# A minibinder against the copper chaperone PCu(A)C

The starting design was a 65-residue minibinder that laid two helices and its N-terminal loop against strands and loops of the copper chaperone PCu(A)C from Nocardiopsis. All structures and binding effects described here were computed, not measured.

Target sequence: MSVEARNARWGWEKVGATAYVYMELRNTGGRTLSLVSASSPDFTFANLVTTTDEEGERVKAGLDGITVREETVLRPGDRRVQLDAPTRPLAADEAVELVLSMSDGTRLAITAEGETAPS

Starting binder: MSVLDMTEEEYAEYIAEIIEEQRKYSERAANSGGRNHYSEEEEEELFKELIERYREWKEERERQQ

Predicted starting complex, target first:
Amino acid sequence: MSVEARNARWGWEKVGATAYVYMELRNTGGRTLSLVSASSPDFTFANLVTTTDEEGERVKAGLDGITVREETVLRPGDRRVQLDAPTRPLAADEAVELVLSMSDGTRLAITAEGETAPS
Amino acid sequence: MSVLDMTEEEYAEYIAEIIEEQRKYSERAANSGGRNHYSEEEEEELFKELIERYREWKEERERQQ
């Protein structure tokens, strides 16, 4: 696998309902790849989103893909995974399972650790 | 705090909001070949399914008290 994820963490945006996932992605294979979708058995919806400044306003927008370079970071206020509608009650300190789908058809299974509030 | 602390009305409003966001994201995905969109009929069925799952979930929690 030429793409790896490190330091995956998640936290609530809307407590009990909407979560964001952050991580570090690395592409060591020398081929251009994009993260094109995500899924989780712990949530009903998963989307790639970003927040940009447009004319002085923060604007959240959906992404149809994220190019994964040697170091590509998904971080607060930037590109990240949005998860909605848990399939089970989740506490903030539980782990969340994710599957990332890449443009070449490969899939990367990861576990995101919960963030402890207030951190 | 769990999602079960929401009322059914609050949960329904949240789901409706998320389905609307999905519609917006699907428009972008369709332009790029993505697969994350639903027809109006599919959205209605998904909404009903999520509400029913939420009800079953609350009933299960109550049985365990």

On binder helix 1, Tyr14 nestled among target Lys14, Ala17, Asp84 and Ala85, hydrogen bonding to Thr18, Asp84 and the backbone of both alanines. Binder Ile18 and Gln22 joined Leu46 and Leu50 of helix 2 around target Phe45, while binder Trp57 lay along the target loop from Pro86 to Pro89.

Each design was made from, and compared with, the best one so far, called the template. All substitutions were in the binder.

## Ser2 to Thr

When Ser2 to Thr was put into the binder, predicted affinity rose sharply. In the N-terminal loop, serine had only grazed target Pro89, whereas threonine rested against Pro89 and Leu90. Its extra methyl group probably suited this nonpolar patch. Although binder Trp57 lost its contact with target Pro86, this design became the template.

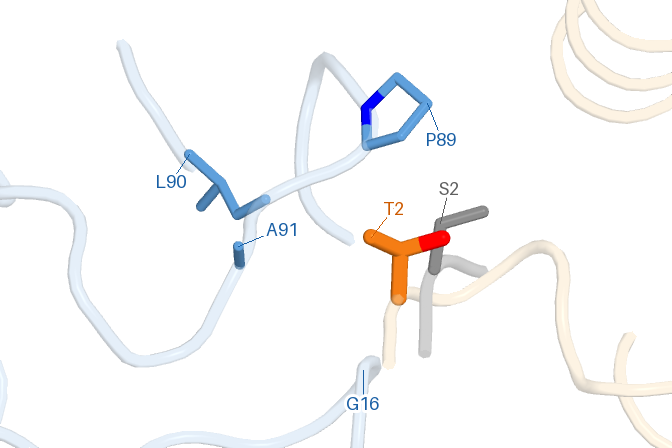
Ser2 to Thr near target Pro89 and Leu90, with the old side chain gray, the new one orange and target residues blue. Here and below, any dashes link polar atoms that lie close in one sampled model; the description keeps to bonds found in a majority of the models.

## Trp57 to Phe

Trp57 to Phe seemed to hurt predicted binding. From helix 2, phenylalanine met target Thr87, Arg88 and Pro89 as tryptophan had, but the smaller ring may have covered them less fully. Elsewhere, binder Leu4 lost contact with target Pro89 and binder Tyr14 no longer packed against target Ala85, while binder Met6 reached target Lys14. Trp57 was retained.

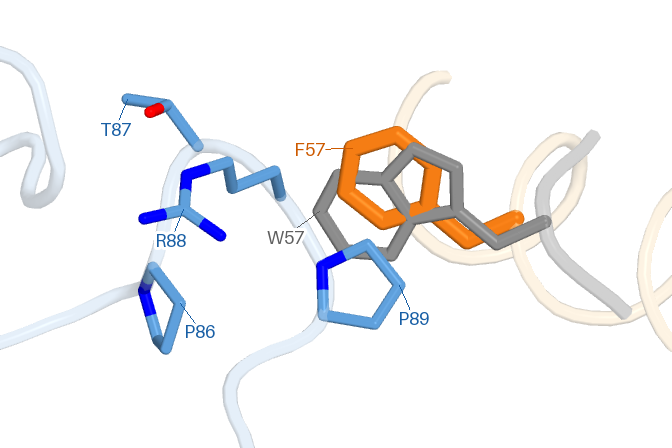
Trp57 to Phe beside target Pro86, Thr87, Arg88 and Pro89.

## Ile15 to Leu, Tyr25 to Glu, Ala29 to Arg and Ile51 to Leu

If Ile15 to Leu, Tyr25 to Glu, Ala29 to Arg and Ile51 to Leu were made together, the prediction was that binding would improve. On helix 1, Arg29 formed a salt bridge with target Asp64, which alanine had scarcely reached. Glu25 gave up the tyrosine's contacts with target Asn47, Val49 and Gly62 and brought a like charge near Asp64. Position 15 still brushed target Ala85, and position 51 on helix 2 stayed off the interface.

The salt bridge may have outweighed the costs, which included hydrogen bonds lost from binder Glu21 to target Gln82 and from binder Ser32 to target Asp64, but no substitution was tested alone. All four entered the template.

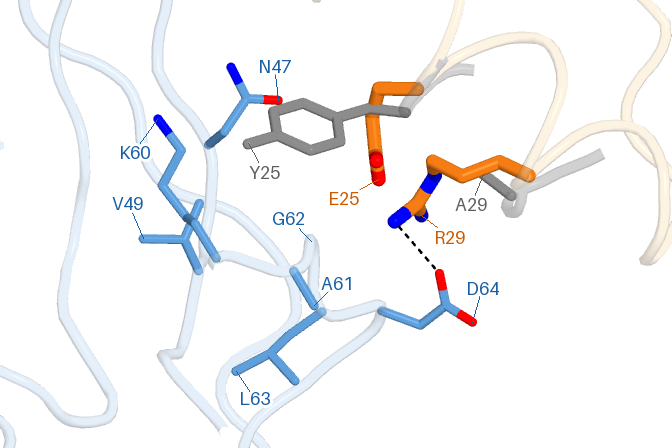
Tyr25 to Glu and Ala29 to Arg, with target Asn47, Val49, Gly62 and Asp64.

## Leu15 to Glu

The substitution modeled here was Leu15 to Glu, and it appeared to impair binding severely. Leucine on helix 1 had touched target Ala85 only lightly, yet with glutamate the binder could not be placed reliably. So slight a contact did not explain the loss, though a charge may have been costly where the binder needed nonpolar packing. Leu15 stayed.

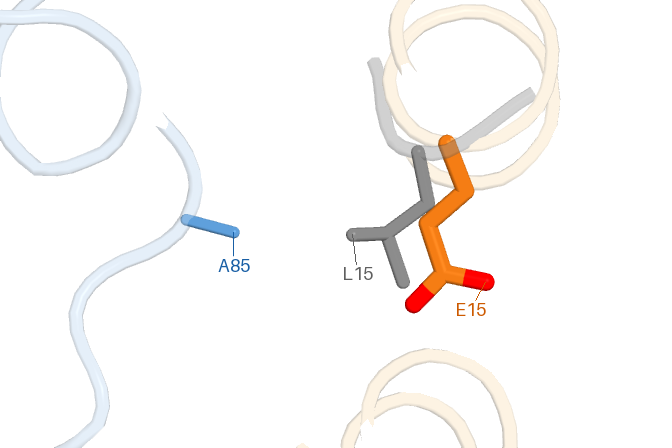
Leu15 to Glu next to target Ala85.

## Leu4 to His, Tyr11 to Asp, Arg28 to Glu and Leu50 to Phe

When Leu4 to His, Tyr11 to Asp, Arg28 to Glu and Leu50 to Phe went in, predicted affinity fell steeply. In the template, Leu4 had rested on target Pro89, Tyr11 had skimmed target Ala85 and Pro86, Arg28 had formed a salt bridge with target Asp64, and Leu50 had lain against target Thr44 and Phe45. The new design gave no dependable complex and was dropped. Charge reversal beside Asp64 and crowding at Phe45 were plausible causes, but could not be separated from the other changes.

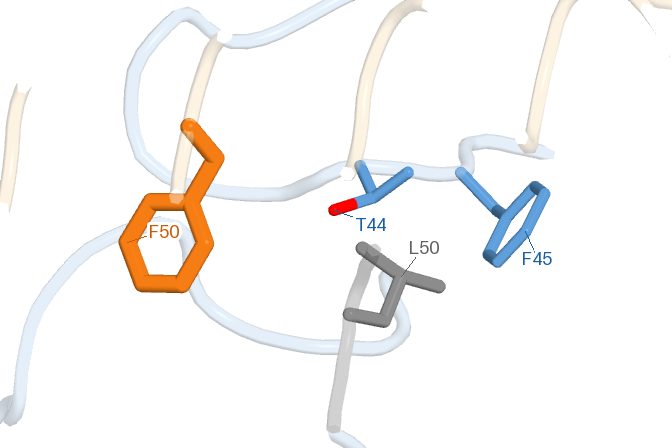
Leu50 to Phe near target Thr44 and Phe45, with the variant laid onto the template's pose.

## Trp57 to Val

Trp57 to Val seemed to hurt computed binding badly. Tryptophan had spanned target Thr87, Arg88 and Pro89, and with valine the binder's position became uncertain. Together with the milder loss for phenylalanine, this suggested that the loop favored a broad, flat ring, which a short branched side chain could not replace. The template kept Trp57.

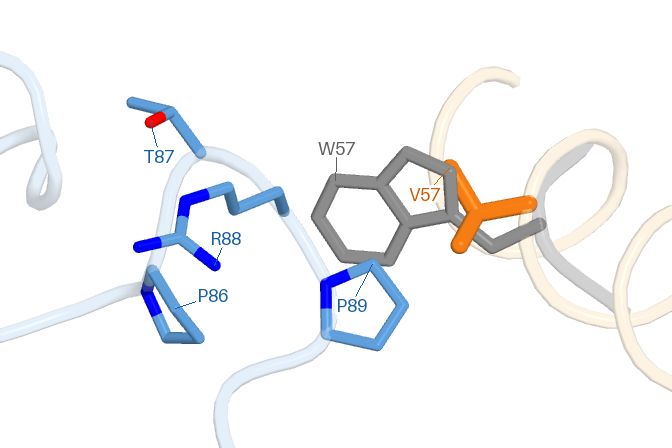
Trp57 to Val, overlaid on the template's pose beside target Pro86 to Pro89.

## Glu21 to Trp

If Glu21 were changed to Trp, binding was expected to stay about the same. In this template, the helix 1 glutamate had only marginal contact with target Lys60 and Gln82. Tryptophan spread over target Asn47, Val49 and Lys60, and binder Arg28 gained a hydrogen bond to the backbone of target Gly62. The added contacts brought no evident benefit, and Glu21 remained.

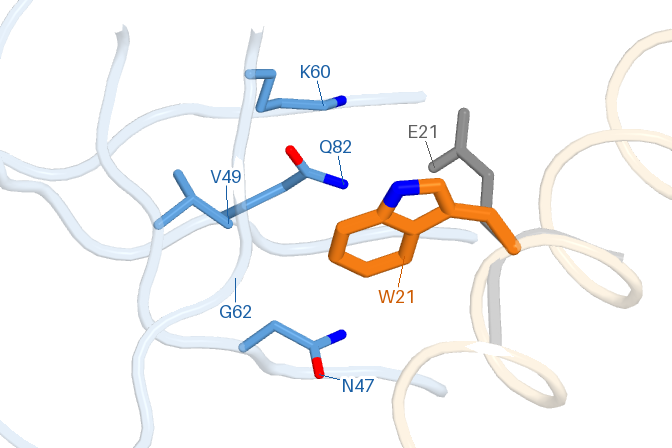
Glu21 to Trp among target Asn47, Val49, Lys60 and Gln82.

## Gln22 to Leu

This design modeled Gln22 to Leu, which appeared to weaken binding greatly. From helix 1, glutamine had both leaned on target Phe45 and hydrogen bonded to target Asn47. Leucine offered similar bulk without the amide, and no trustworthy placement emerged. The hydrogen bond was therefore probably important, and Gln22 was kept.

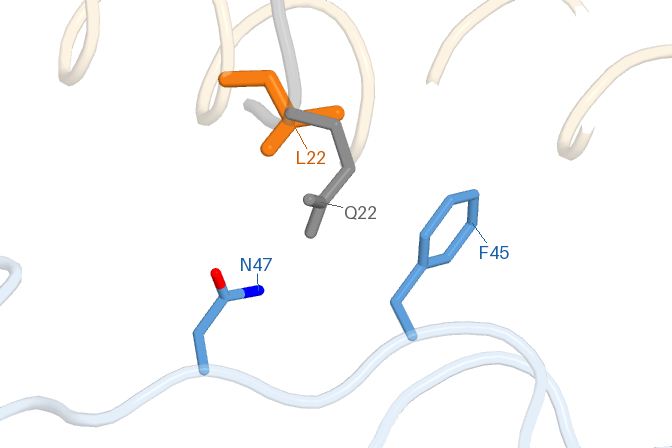
Gln22 to Leu beside target Phe45 and Asn47.

## Met1 to Phe, Leu15 to Tyr, Arg29 to Lys and Leu46 to Ala

With Met1 to Phe, Leu15 to Tyr, Arg29 to Lys and Leu46 to Ala in the binder, predicted affinity dropped far below the template's. The original residues had touched target Val15, Ala85 (lightly), Asp64 and Phe45, respectively. The new complex was too uncertain for its contacts to be read. Trimming binder Leu46 may have opened a gap beside target Phe45, although any of the four could have contributed. None was carried forward.

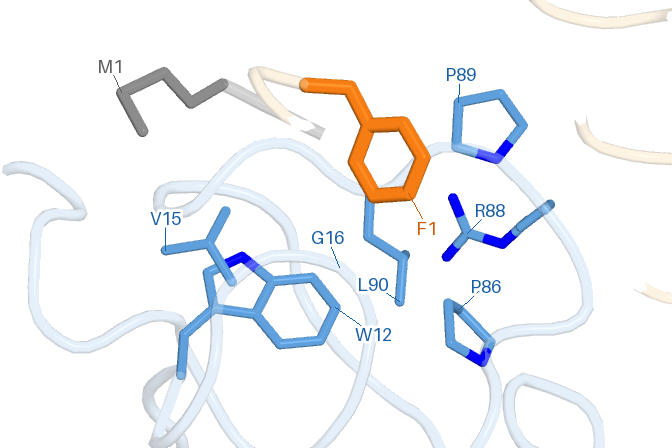
Met1 to Phe near target Trp12, Val15, Gly16 and Pro89.

## Glu21 to Asp, Glu25 to Gln, Leu46 to Ala and Arg53 to Trp

Glu21 to Asp, Glu25 to Gln, Leu46 to Ala and Arg53 to Trp together seemed very harmful to predicted binding. The design found no convincing position on the target and was discarded. Binder Glu21 had been peripheral, Arg53 had just reached target Thr87, and Glu25 had sat near the like charge of target Asp64. That left the contact between binder Leu46 and target Phe45 as a suspect again, though the bulky new tryptophan or the other changes could not be excluded.

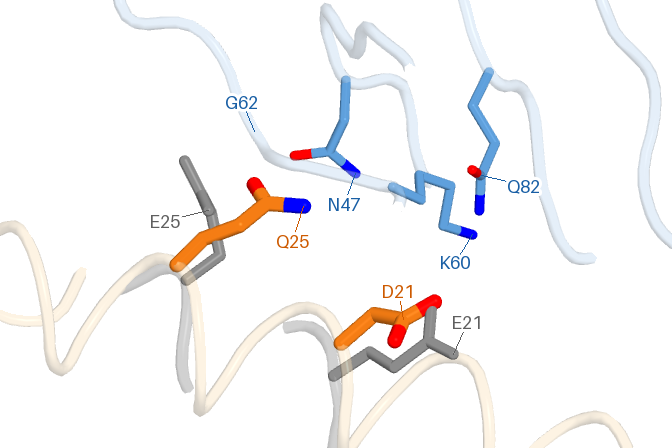
Glu25 to Gln and Glu21 to Asp, laid onto the template's pose near target Asn47, Lys60, Gly62 and Gln82.

## Ile18 to Lys, Ile19 to Leu, Arg28 to Ala and Arg29 to Lys

If Ile18 to Lys, Ile19 to Leu, Arg28 to Ala and Arg29 to Lys were combined, binding was predicted to be heavily compromised. Lys18 kept the isoleucine's contacts with target Phe45 and Asp84 and added a salt bridge to Asp84, but came near the positive charge of target Lys60. Binder Leu19 pressed more closely on Phe45.

Farther along helix 1, both salt bridges to target Asp64 disappeared. The hydrogen bond from binder Gln22 to target Asn47 went too, as did contacts from binder Met1 and Val3 to target Val15 and Pro89. These losses probably outweighed the gains, and the template stood.

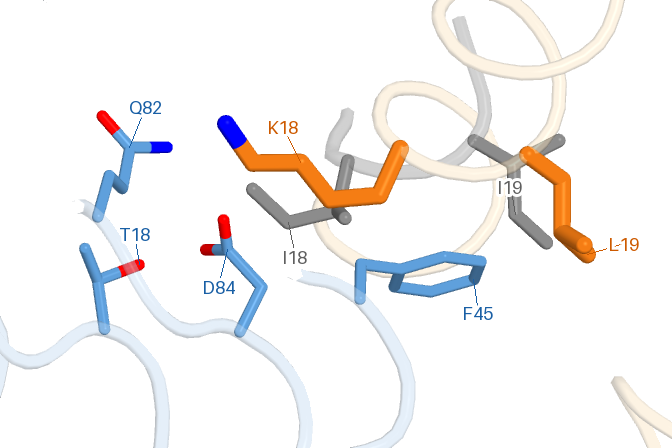
Ile18 to Lys and Ile19 to Leu, with target Thr18, Phe45, Gln82 and Asp84.

## Glu21 to Leu

Modeled on its own, Glu21 to Leu appeared to leave binding essentially unaffected. Glutamate had skirted target Lys60 and Gln82, while leucine made no lasting contact. Binder Arg29 also lost its salt bridge to target Asp64, a hint that this bridge alone was not decisive. As with tryptophan, position 21 looked tolerant, and the template was unchanged.

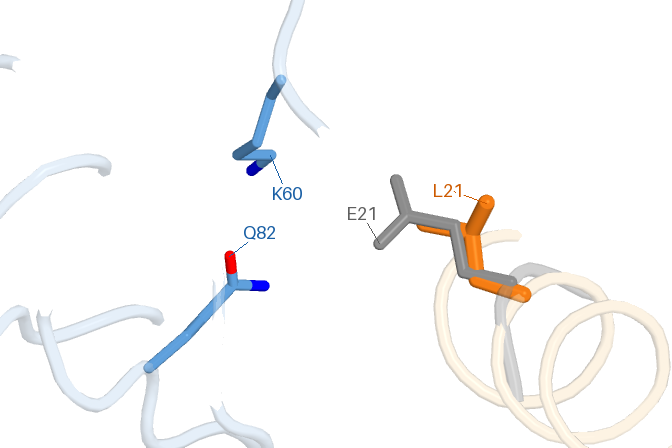
Glu21 to Leu near target Lys60 and Gln82.

## Met1 to Leu, Thr2 to Asn, Val3 to Leu and Arg29 to Asn

When Met1 to Leu, Thr2 to Asn, Val3 to Leu and Arg29 to Asn were introduced, computed affinity fell. Leu1 let go of target Val15, and Asn2 traded target Pro89 and Leu90 for a faint touch on Val15. Position 3 shifted from target Gly16, Pro86 and Pro89 to Trp12, Leu90 and Ala91, while neutral Asn29 could not form a salt bridge with target Asp64. Given the earlier gain from Thr2, its removal probably contributed. The design was set aside.

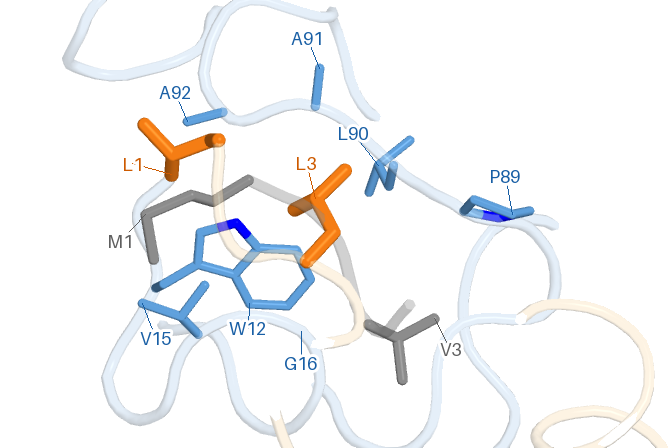
Val3 to Leu and Met1 to Leu near target Trp12, Val15, Pro89, Leu90 and Ala91.

## Met1 to Gln

Met1 to Gln seemed to help predicted binding. At the tip of the N-terminal loop, both side chains lay against target Val15, so the contacts did not explain the gain. A polar residue may simply have suited the chain end better. This design became the template.

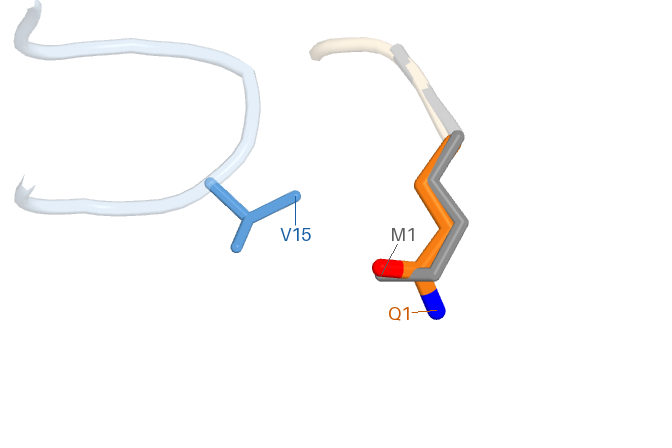
Met1 to Gln beside target Val15.

## Tyr38 to Phe

If Tyr38 were replaced by Phe, modeled binding would be largely untouched. Neither residue in this binder loop kept contact with the target, so the hydroxyl had no steady partner there to lose. Binder Val3 gained a contact with target Gly16, but the substitution was not adopted.

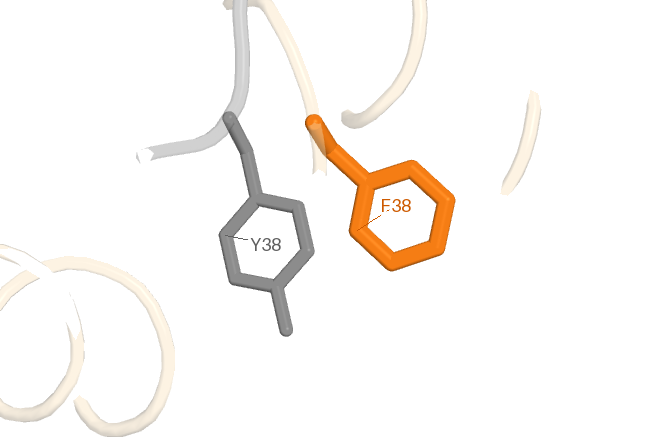
Tyr38 to Phe, with no target residue close enough to be drawn.

## Lys48 to Gln

The change modeled in this case was Lys48 to Gln, and it appeared to leave binding about where it was. This helix 2 position did not engage the target before or after, which probably made its charge unimportant. Binder Val3 again picked up target Gly16, and Lys48 stayed.

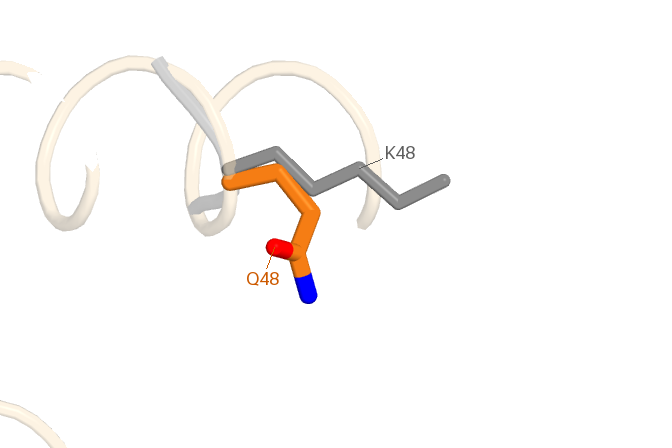
Lys48 to Gln, with no target residue near enough to show.

## The resulting design and what the target favored

The best design came from the Met1 to Gln step and also carried Thr2, Leu15, Glu25, Arg29 and Leu51. It was predicted to bind far better than the start, with a confidently modeled interface.

Final binder: QTVLDMTEEEYAEYLAEIIEEQRKESERRANSGGRNHYSEEEEEELFKELLERYREWKEERERQQ

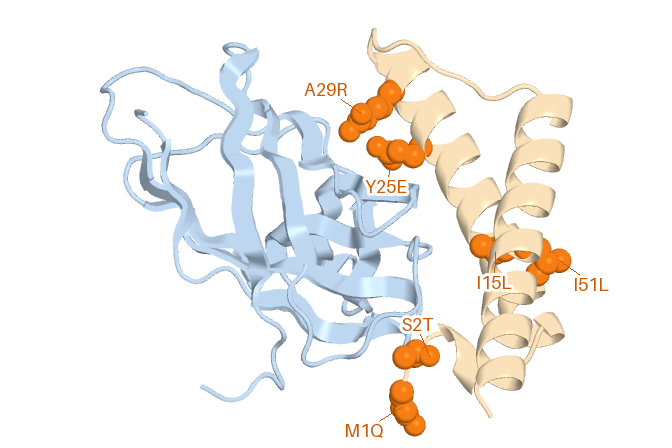
The whole final complex, with the target pale blue, the binder pale orange and side chains that differ from the start as orange spheres.

The predictions favored a large aromatic side chain at binder position 57 and threonine at position 2, both against the target loop around Pro89. They also favored a hydrogen-bonding glutamine at 22, facing target Asn47. The best design kept nonpolar Ile18, Leu46 and Leu50 around target Phe45 and paired Arg28 and Arg29 with target Asp64, although these positions were varied only in combinations. Binder Tyr14 looked like an anchor from its hydrogen bonds but was never substituted.

The changes to avoid were shrinking binder Trp57, removing the amide of Gln22 and replacing the aliphatic residue at 15 with glutamate. Combinations that truncated Leu46 or replaced Arg28 also fared poorly. Single substitutions at 21, 38 and 48 made little predicted difference, even when they added contacts.